Client: How does an antibody grip a surface where acidic side chains, which prefer to stay in water, sit beside aromatic rings? My target is a KTSC domain-containing protein from Balneolaceae.

Target: MNTLTQQNCHYLTPNKTIETISVSNGVKAKTLFIYNYQGISFRVFASKQTLAAFWEGEAEEDQHFETEEELDAFLAHYEL

Starting antibody Fv: VH: DVQLQESGPSLVKPSQTLSLTCSVTGDVSKVKSLSWIRKFPGNRLEYMGYVNKNGKPHYNPSLKSRISITRDTSKNQYYLDLNSVTTEDTATYYCANKILSYWGQGTLVTVSA VL: DIVLTQSPATLSVTPGNSVSLSCRASQSVEKFLHWYQQKSHESPRLLIKAASKRSSGIPSRFSGSGSGTDFTLSINSVETEDFGMYFCQQPLRHFTTFGGGTKLEIK

Modelled complex:
Amino acid sequence: MNTLTQQNCHYLTPNKTIETISVSNGVKAKTLFIYNYQGISFRVFASKQTLAAFWEGEAEEDQHFETEEELDAFLAHYEL
Amino acid sequence: DVQLQESGPSLVKPSQTLSLTCSVTGDVSKVKSLSWIRKFPGNRLEYMGYVNKNGKPHYNPSLKSRISITRDTSKNQYYLDLNSVTTEDTATYYCANKILSYWGQGTLVTVSA
Amino acid sequence: DIVLTQSPATLSVTPGNSVSLSCRASQSVEKFLHWYQQKSHESPRLLIKAASKRSSGIPSRFSGSGSGTDFTLSINSVETEDFGMYFCQQPLRHFTTFGGGTKLEIK
């Protein structure tokens, strides 16, 4: 099980947030970016570069979940 | 330099399952997730869903009870199954990458008794 | 669901003239609005990404503008090869949706 360290919740627009999460197993850590649309769509990005490319219509998200429960399970078992 | 090609029957009877295959050739690395889209006779487009690189599907809520999108990574093939079809499912079916920049040529499927 | 309303449904134009096609979203989609062209018996072709960025190989007579809920595709000096259907698409909110389309036809 990974330890999740919160980060900022940053507004892109009134209805869009980017949450930055540090995921750690005590030895390695990874920063992930989570685009949350109103709690009903969660897109995960493994880098700022992929997030920027997604914004420009040039890349897909790394993961897409439709519930917070799915997102939480993914983060808890993220392979580091 | 990637090619997508739909294949499957052009005629399906009501209440049966519509089954299509999308084959990806060429630079297959350009397609990580694969989408299915259909165009109805009135030129209306509907995004049906996609399957991601890990095999997790995401479906249009209007179809969720009867759609299945799967993949076979060893064959670079992707599959669409639509259960319990009616004449309202008559459409041209396309496969495309997730960002919809590469499209197959489309295949017309007619649902008729 | 986010509804994309395209207008007009049909647009008749003499080649050489310029036109504008409208797409209106029921909720803000920010700049996440793509435009596609589909000619008879062809697959859709991506024209414009993210409201205003031309896809590779798209002629400069095509341009896009807008953000939020109101978007415009402009075609300067329409050529005979430009006739066909035009669709807008939003990939961002909840689930991807398309507009109902605008048919561009010769006057």

Consultant: It has to compensate for the water it displaces. Every structure and outcome here is computed, and none is backed by experiment. Numbering runs sequentially along each chain, with no antibody scheme. Each trial is made from, and compared with, the best design so far, called the template.

Client: What does light-chain H94G, in CDR-L3, do?

Consultant: The starting antibody has no reliable placement on the target, so the histidine's partners are unknown. The mutant ranks about level with it and is just as uncertainly placed. The start remains the template.

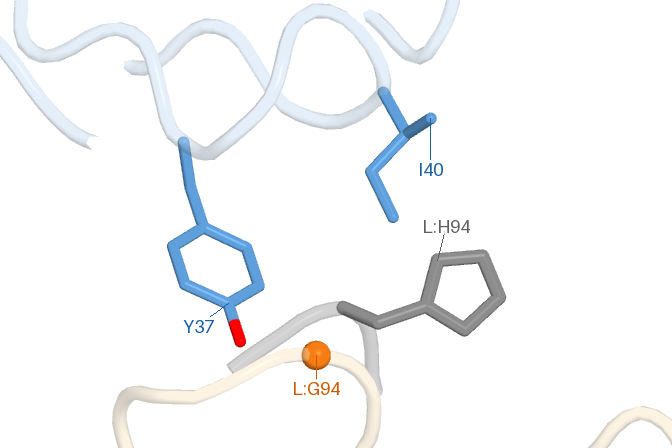
Light-chain H94G near target Y37 and I40, with the old side chain gray, the new residue orange and target residues blue. These views use one predicted model apiece and draw its polar contacts as dashes; only those that persist from model to model count as bonds in the text.

Client: And heavy-chain N52Q/H58N/I99N, across CDR-H2 and CDR-H3?

Consultant: These residues have no known contacts either. The calculation disfavors the set, and with the pose still unsettled, no contact explains why.

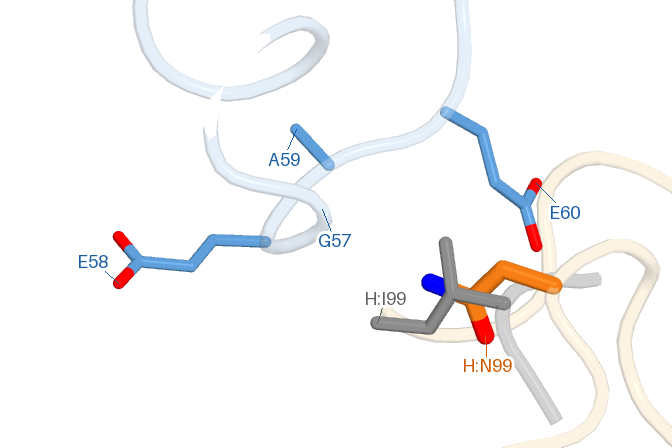
Heavy-chain I99N beside target G57, E58, A59 and E60.

Client: What about heavy-chain S33G in CDR-H1?

Consultant: This removes a hydroxyl with no established partner. The design scores below the template and still docks unreliably, leaving the cause open.

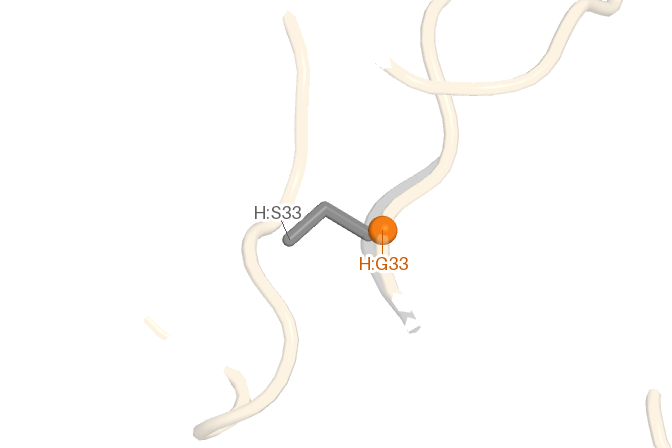
Heavy-chain S33G, with the old binder laid onto the new pose and no target residue near enough to draw.

Client: Suppose CDR-L1 takes light-chain E30Y/K31I.

Consultant: Charged residues of unknown role give way to greasier ones. Predicted affinity is lower, and there is no dependable interface to interpret.

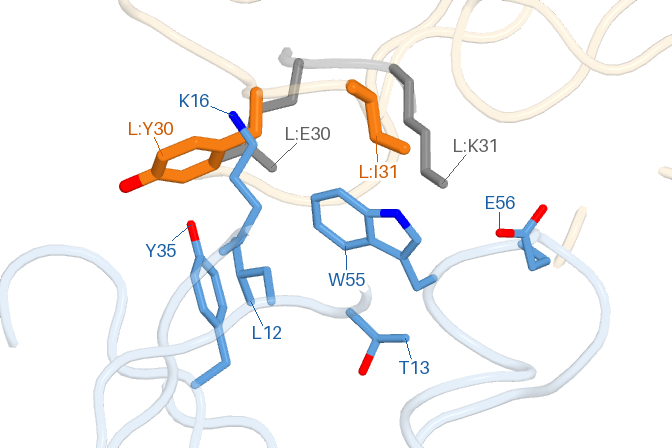
Light-chain E30Y/K31I near target K16, Y35, W55 and E56.

Client: How does light-chain L92R in CDR-L3 fare?

Consultant: The leucine's contacts are undefined. Arginine ranks lower, with no settled pose, so adding positive charge against an acidic surface is evidently not enough.

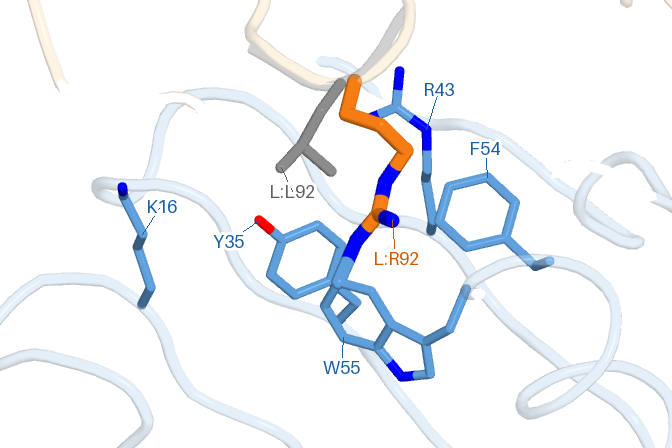
Light-chain L92R with target K16, Y35, R43, F54 and W55.

Client: And heavy-chain I99L in CDR-H3?

Consultant: The isoleucine has no assignable partner. Its isomer is favored by the calculation and becomes the template. A credible pose emerges, with leucine resting against target loop residues A59 and E60. Moving the branch point away from the backbone probably suits that loop's shape.

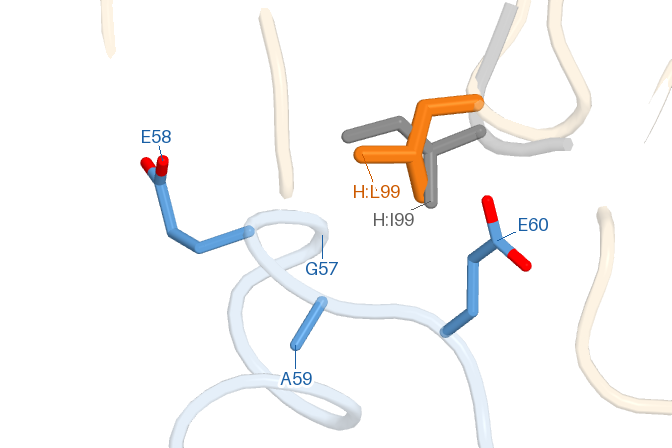
Heavy-chain I99L beside the target loop from G57 to E60.

Client: What happens with light-chain K31R?

Consultant: This CDR-L1 lysine has no persistent partner. The ranking is essentially unchanged, so the template stays. Arginine forms a salt bridge with target E56, but the pairing may only repay the cost of shedding water.

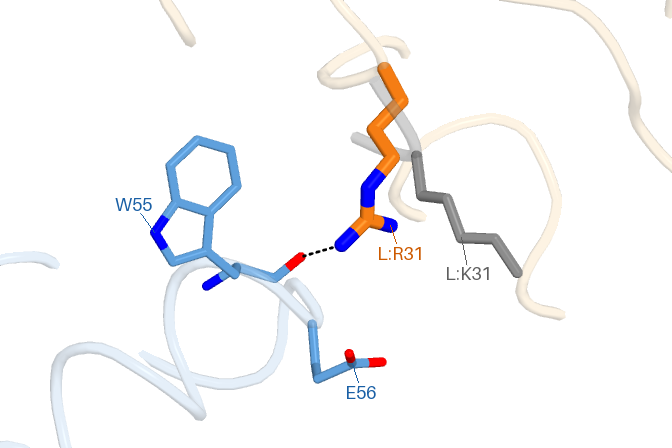
Light-chain K31R near target W55 and E56.

Client: What about heavy-chain S33V/Y50E with light-chain S28D?

Consultant: Heavy-chain S33 hydrogen-bonds to target E60, and heavy-chain Y50, in CDR-H2, to target E61 and H64. Light-chain S28, in CDR-L1, bonds through its backbone to target K16. The combination scores far below the template and loses its defined pose. Removing donors and adding acids near an acidic loop is a plausible cause, though no single mutation can be blamed.

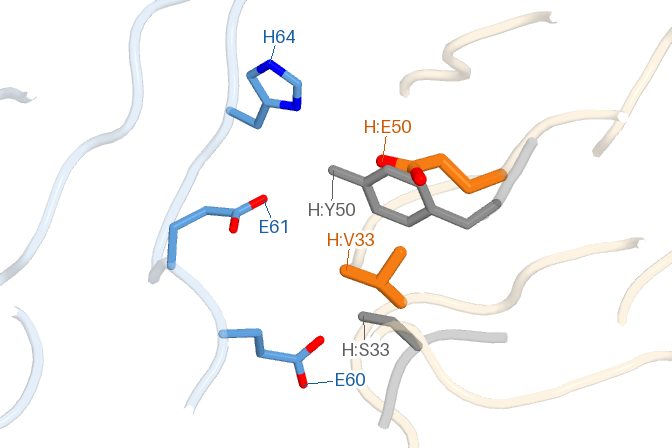
Heavy-chain S33V/Y50E with target E60, E61 and H64.

Client: And heavy-chain H58F with light-chain E30D?

Consultant: The histidine lies against target H64, the glutamate against target W55. This pair is predicted to strengthen binding and is carried forward. In a shifted pose, the aspartate forms a salt bridge with target K16 and hydrogen-bonds to target Y35 and, through its backbone, Y37. Light-chain S28, K53 and L92 gain hydrogen bonds, while heavy-chain Y50 and N54 lose some, and the phenylalanine has no lasting contact. A better seated light chain may explain the gain, but neither mutation is tested alone.

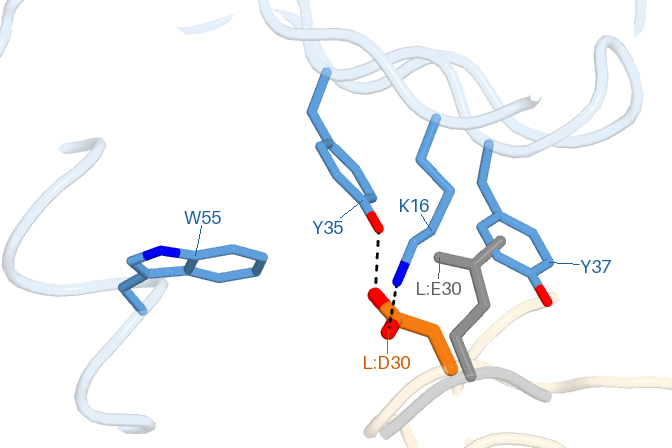
Light-chain E30D among target K16, Y35, Y37 and W55, with the old binder laid onto the new pose.

Client: How about light-chain K31R/F32W, both in CDR-L1?

Consultant: The lysine has no regular partner, and the phenylalanine sits against target Y35 and F54. The pair ranks lower. The antibody shifts, tryptophan meets target W55 and E56, and arginine stays unengaged. Light-chain S28 and D30 let go of target Y37, which may outweigh new heavy-chain contacts.

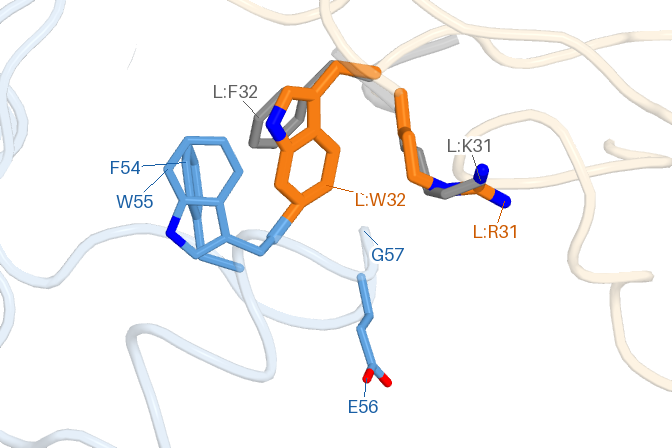
Light-chain K31R/F32W near target F54, W55 and E56, with the old binder laid onto the new pose.

Client: What does light-chain D30T do?

Consultant: The aspartate engages target K16, Y35 and Y37. Threonine is predicted to weaken binding, and the placement becomes uncertain. Being neutral, it cannot keep the salt bridge, which probably helps anchor this loop.

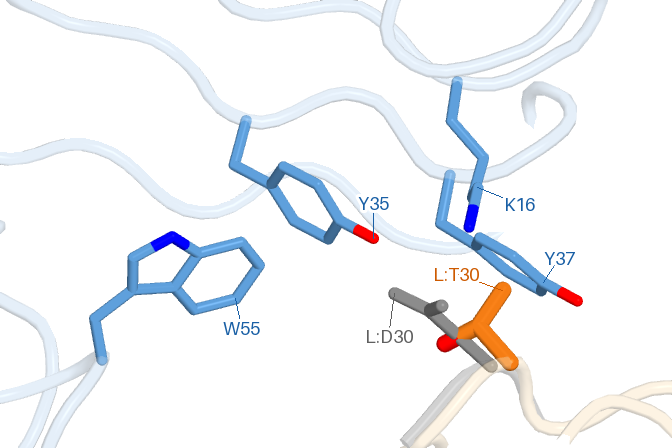
Light-chain D30T laid onto the earlier pose, near target K16, Y35, Y37 and W55.

Client: And heavy-chain N52K with light-chain K31R/F32W?

Consultant: Of the old residues, only the phenylalanine has steady contacts, with target Y35 and F54. The calculation disfavors this set. The new lysine pairs with target E60 and E61, the arginine pairs with target E56, and tryptophan meets target F54 and W55. However, the pose moves, breaking hydrogen bonds to target Y37 and the bridge from heavy-chain K53 to target D62. The added salt bridges apparently fail to compensate.

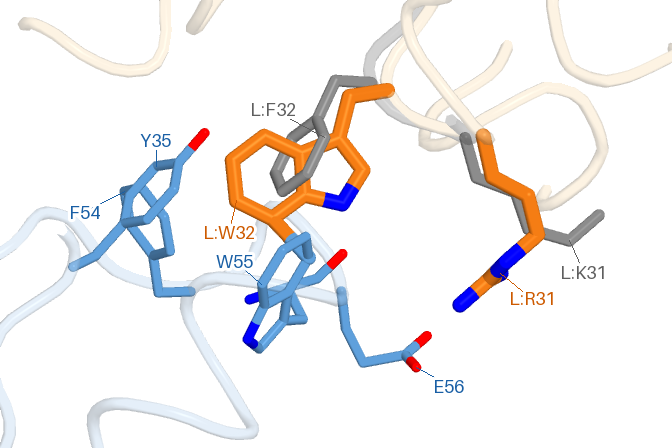
Light-chain K31R/F32W near target Y35, F54, W55 and E56, with the old binder laid onto the new pose.

Client: What about heavy-chain K32N with light-chain F32E/H94K?

Consultant: The CDR-H1 lysine grazes target E60, the phenylalanine touches target Y35 and F54, and the histidine lies along target H64 and E66. Predicted affinity is far lower, with no trustworthy pose. A carboxylate facing aromatic rings is a likely culprit, though it is not isolated.

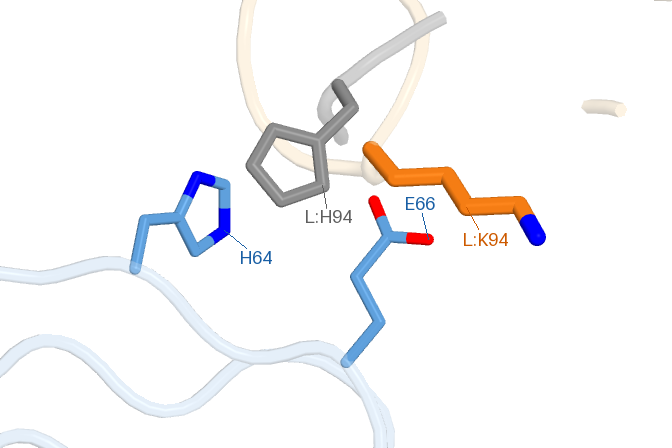
Light-chain H94K laid onto the earlier pose, beside target H64 and E66.

Client: And heavy-chain L99H with light-chain Q27L/D30R?

Consultant: The leucine touches target A59 and E60, the CDR-L1 glutamine brushes target I40, and the aspartate holds target K16, Y35 and Y37. This design ranks far lower and cannot be reliably placed. Arginine may repel target K16, and histidine may fit the loop poorly, but their effects are inseparable.

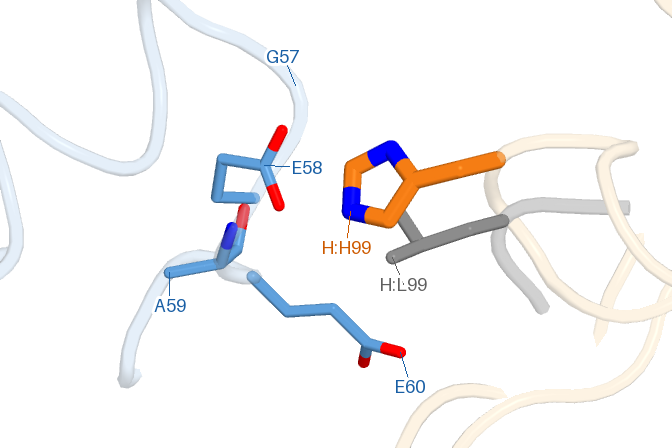
Heavy-chain L99H beside target G57, E58, A59 and E60.

Client: How does heavy-chain N52K with light-chain P91S/H94K fare?

Consultant: The asparagine is unengaged, the CDR-L3 proline's backbone bonds to target R43, and the histidine contacts target H64 and E66. The set scores far above the template and replaces it. Heavy-chain K52 bonds to the backbone of target D62, while both light-chain positions keep their partners. Some contacts vanish elsewhere, including the heavy-chain K53 bridge to target D62. The contacts do not explain so large a gain; relaxing CDR-L3 by removing proline is one possibility.

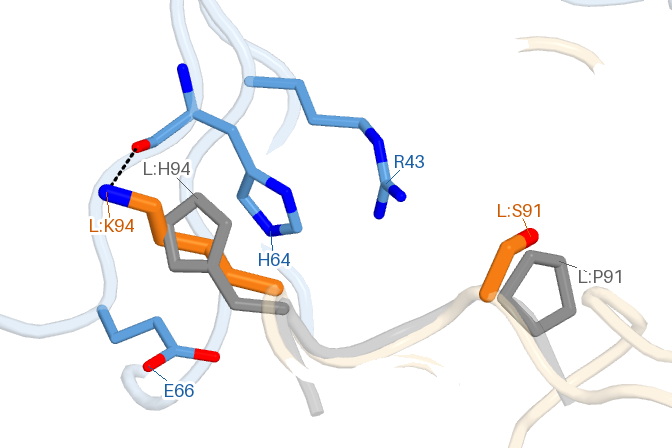
Light-chain P91S/H94K with target R43, H64 and E66.

Client: What about light-chain F32W alone?

Consultant: The phenylalanine now nestles against target Y35, R43 and F54. Tryptophan is strongly favored by the calculation and joins the template. It hydrogen-bonds to target Y35 and spans target Y35, F54 and W55, while light-chain K53 gains a bridge to target E58. The larger ring and its NH probably suit this patch. Both earlier designs with this tryptophan rank below their template, but they carry light-chain K31R and lack light-chain P91S/H94K, so its value seems to depend on context.

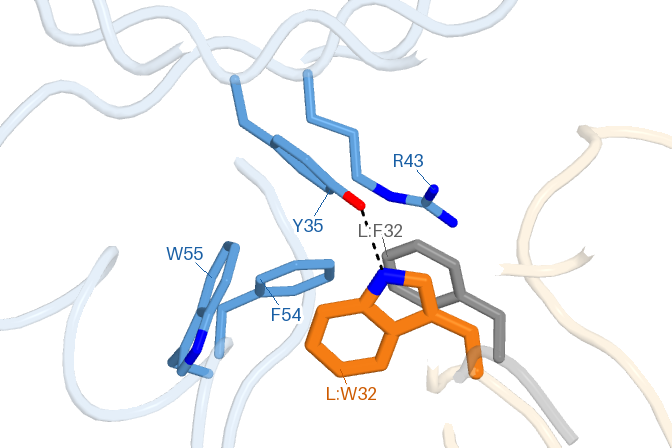
Light-chain F32W among target Y35, R43, F54 and W55.

Client: And heavy-chain L99V with light-chain K53Y/R93N?

Consultant: The leucine covers target E58 through E60, and the CDR-L2 lysine pairs with target E56 and E58. The CDR-L3 arginine touches target I40 and pairs with target E66. Predicted affinity is lower. Valine no longer reaches target E58, tyrosine merely leans on target E56, and asparagine skims target H64 and E66. Lost salt bridges and shorter reach may both contribute.

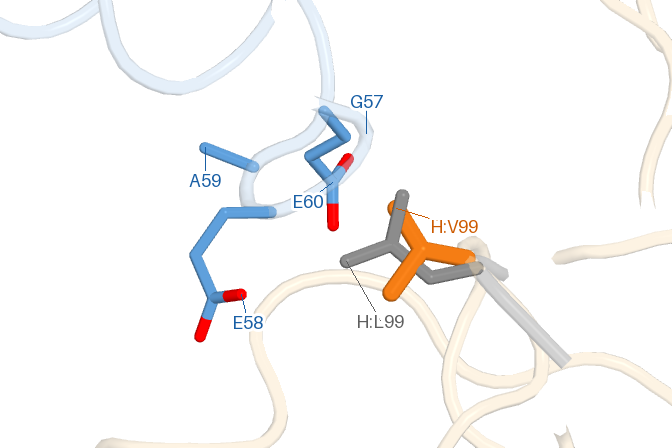
Heavy-chain L99V beside the target loop from G57 to E60.

Client: What does light-chain K53R do?

Consultant: The lysine bridges target E56 and E58. Arginine scores about the same, so the template is unchanged. It keeps those bridges and adds a bond to the backbone of target E56, suggesting that the charge matters more than which residue supplies it.

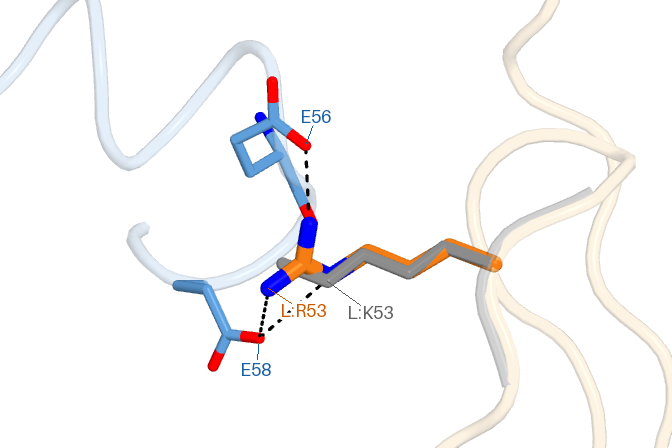
Light-chain K53R with target E56 and E58.

Client: Which design ranks highest overall?

Consultant: The one carrying heavy-chain N52K/H58F/I99L and light-chain E30D/F32W/P91S/H94K. It ranks far above the start and has a confidently predicted interface.

Final design: VH: DVQLQESGPSLVKPSQTLSLTCSVTGDVSKVKSLSWIRKFPGNRLEYMGYVKKNGKPFYNPSLKSRISITRDTSKNQYYLDLNSVTTEDTATYYCANKLLSYWGQGTLVTVSA VL: DIVLTQSPATLSVTPGNSVSLSCRASQSVDKWLHWYQQKSHESPRLLIKAASKRSSGIPSRFSGSGSGTDFTLSINSVETEDFGMYFCQQSLRKFTTFGGGTKLEIK

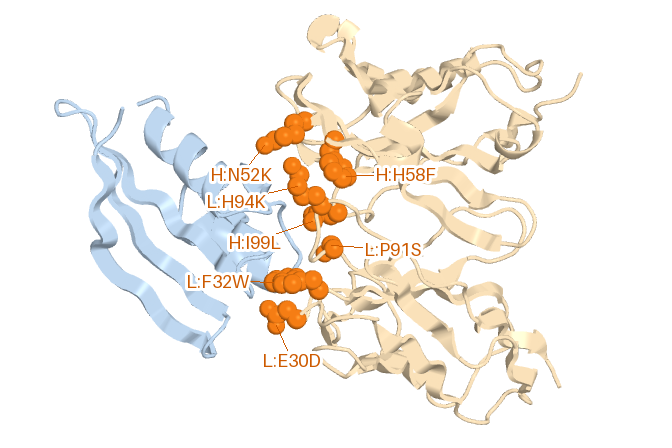
The whole final complex, with the target pale blue, the binder pale orange and side chains that differ from the start as orange spheres.

Client: So what does this target want from a binder?

Consultant: At the aromatic patch, the predictions favor a large ring at light-chain 32, tryptophan in the final context, and a short acid at light-chain 30 facing target K16 and Y35. Along the acidic stretch, they favor leucine at heavy-chain 99 amid donors and positive charges: heavy-chain S33, K52 and K98, light-chain K49, and lysine or arginine at light-chain 53. Light-chain 91, 92 and 94 supply backbone hydrogen bonds to target S41, R43, H64 and E66, while light-chain R93 pairs with target E66.

The predictions argue against threonine at light-chain 30 and, from combined mutations only, against arginine there, acids at light-chain 32 or heavy-chain 50, and stripping the charges from light-chain 53 and 93. Extra salt bridges alone do not ensure a higher rank. The favored designs match the target's charges while fitting closely against both its aromatic patch and its acidic loop.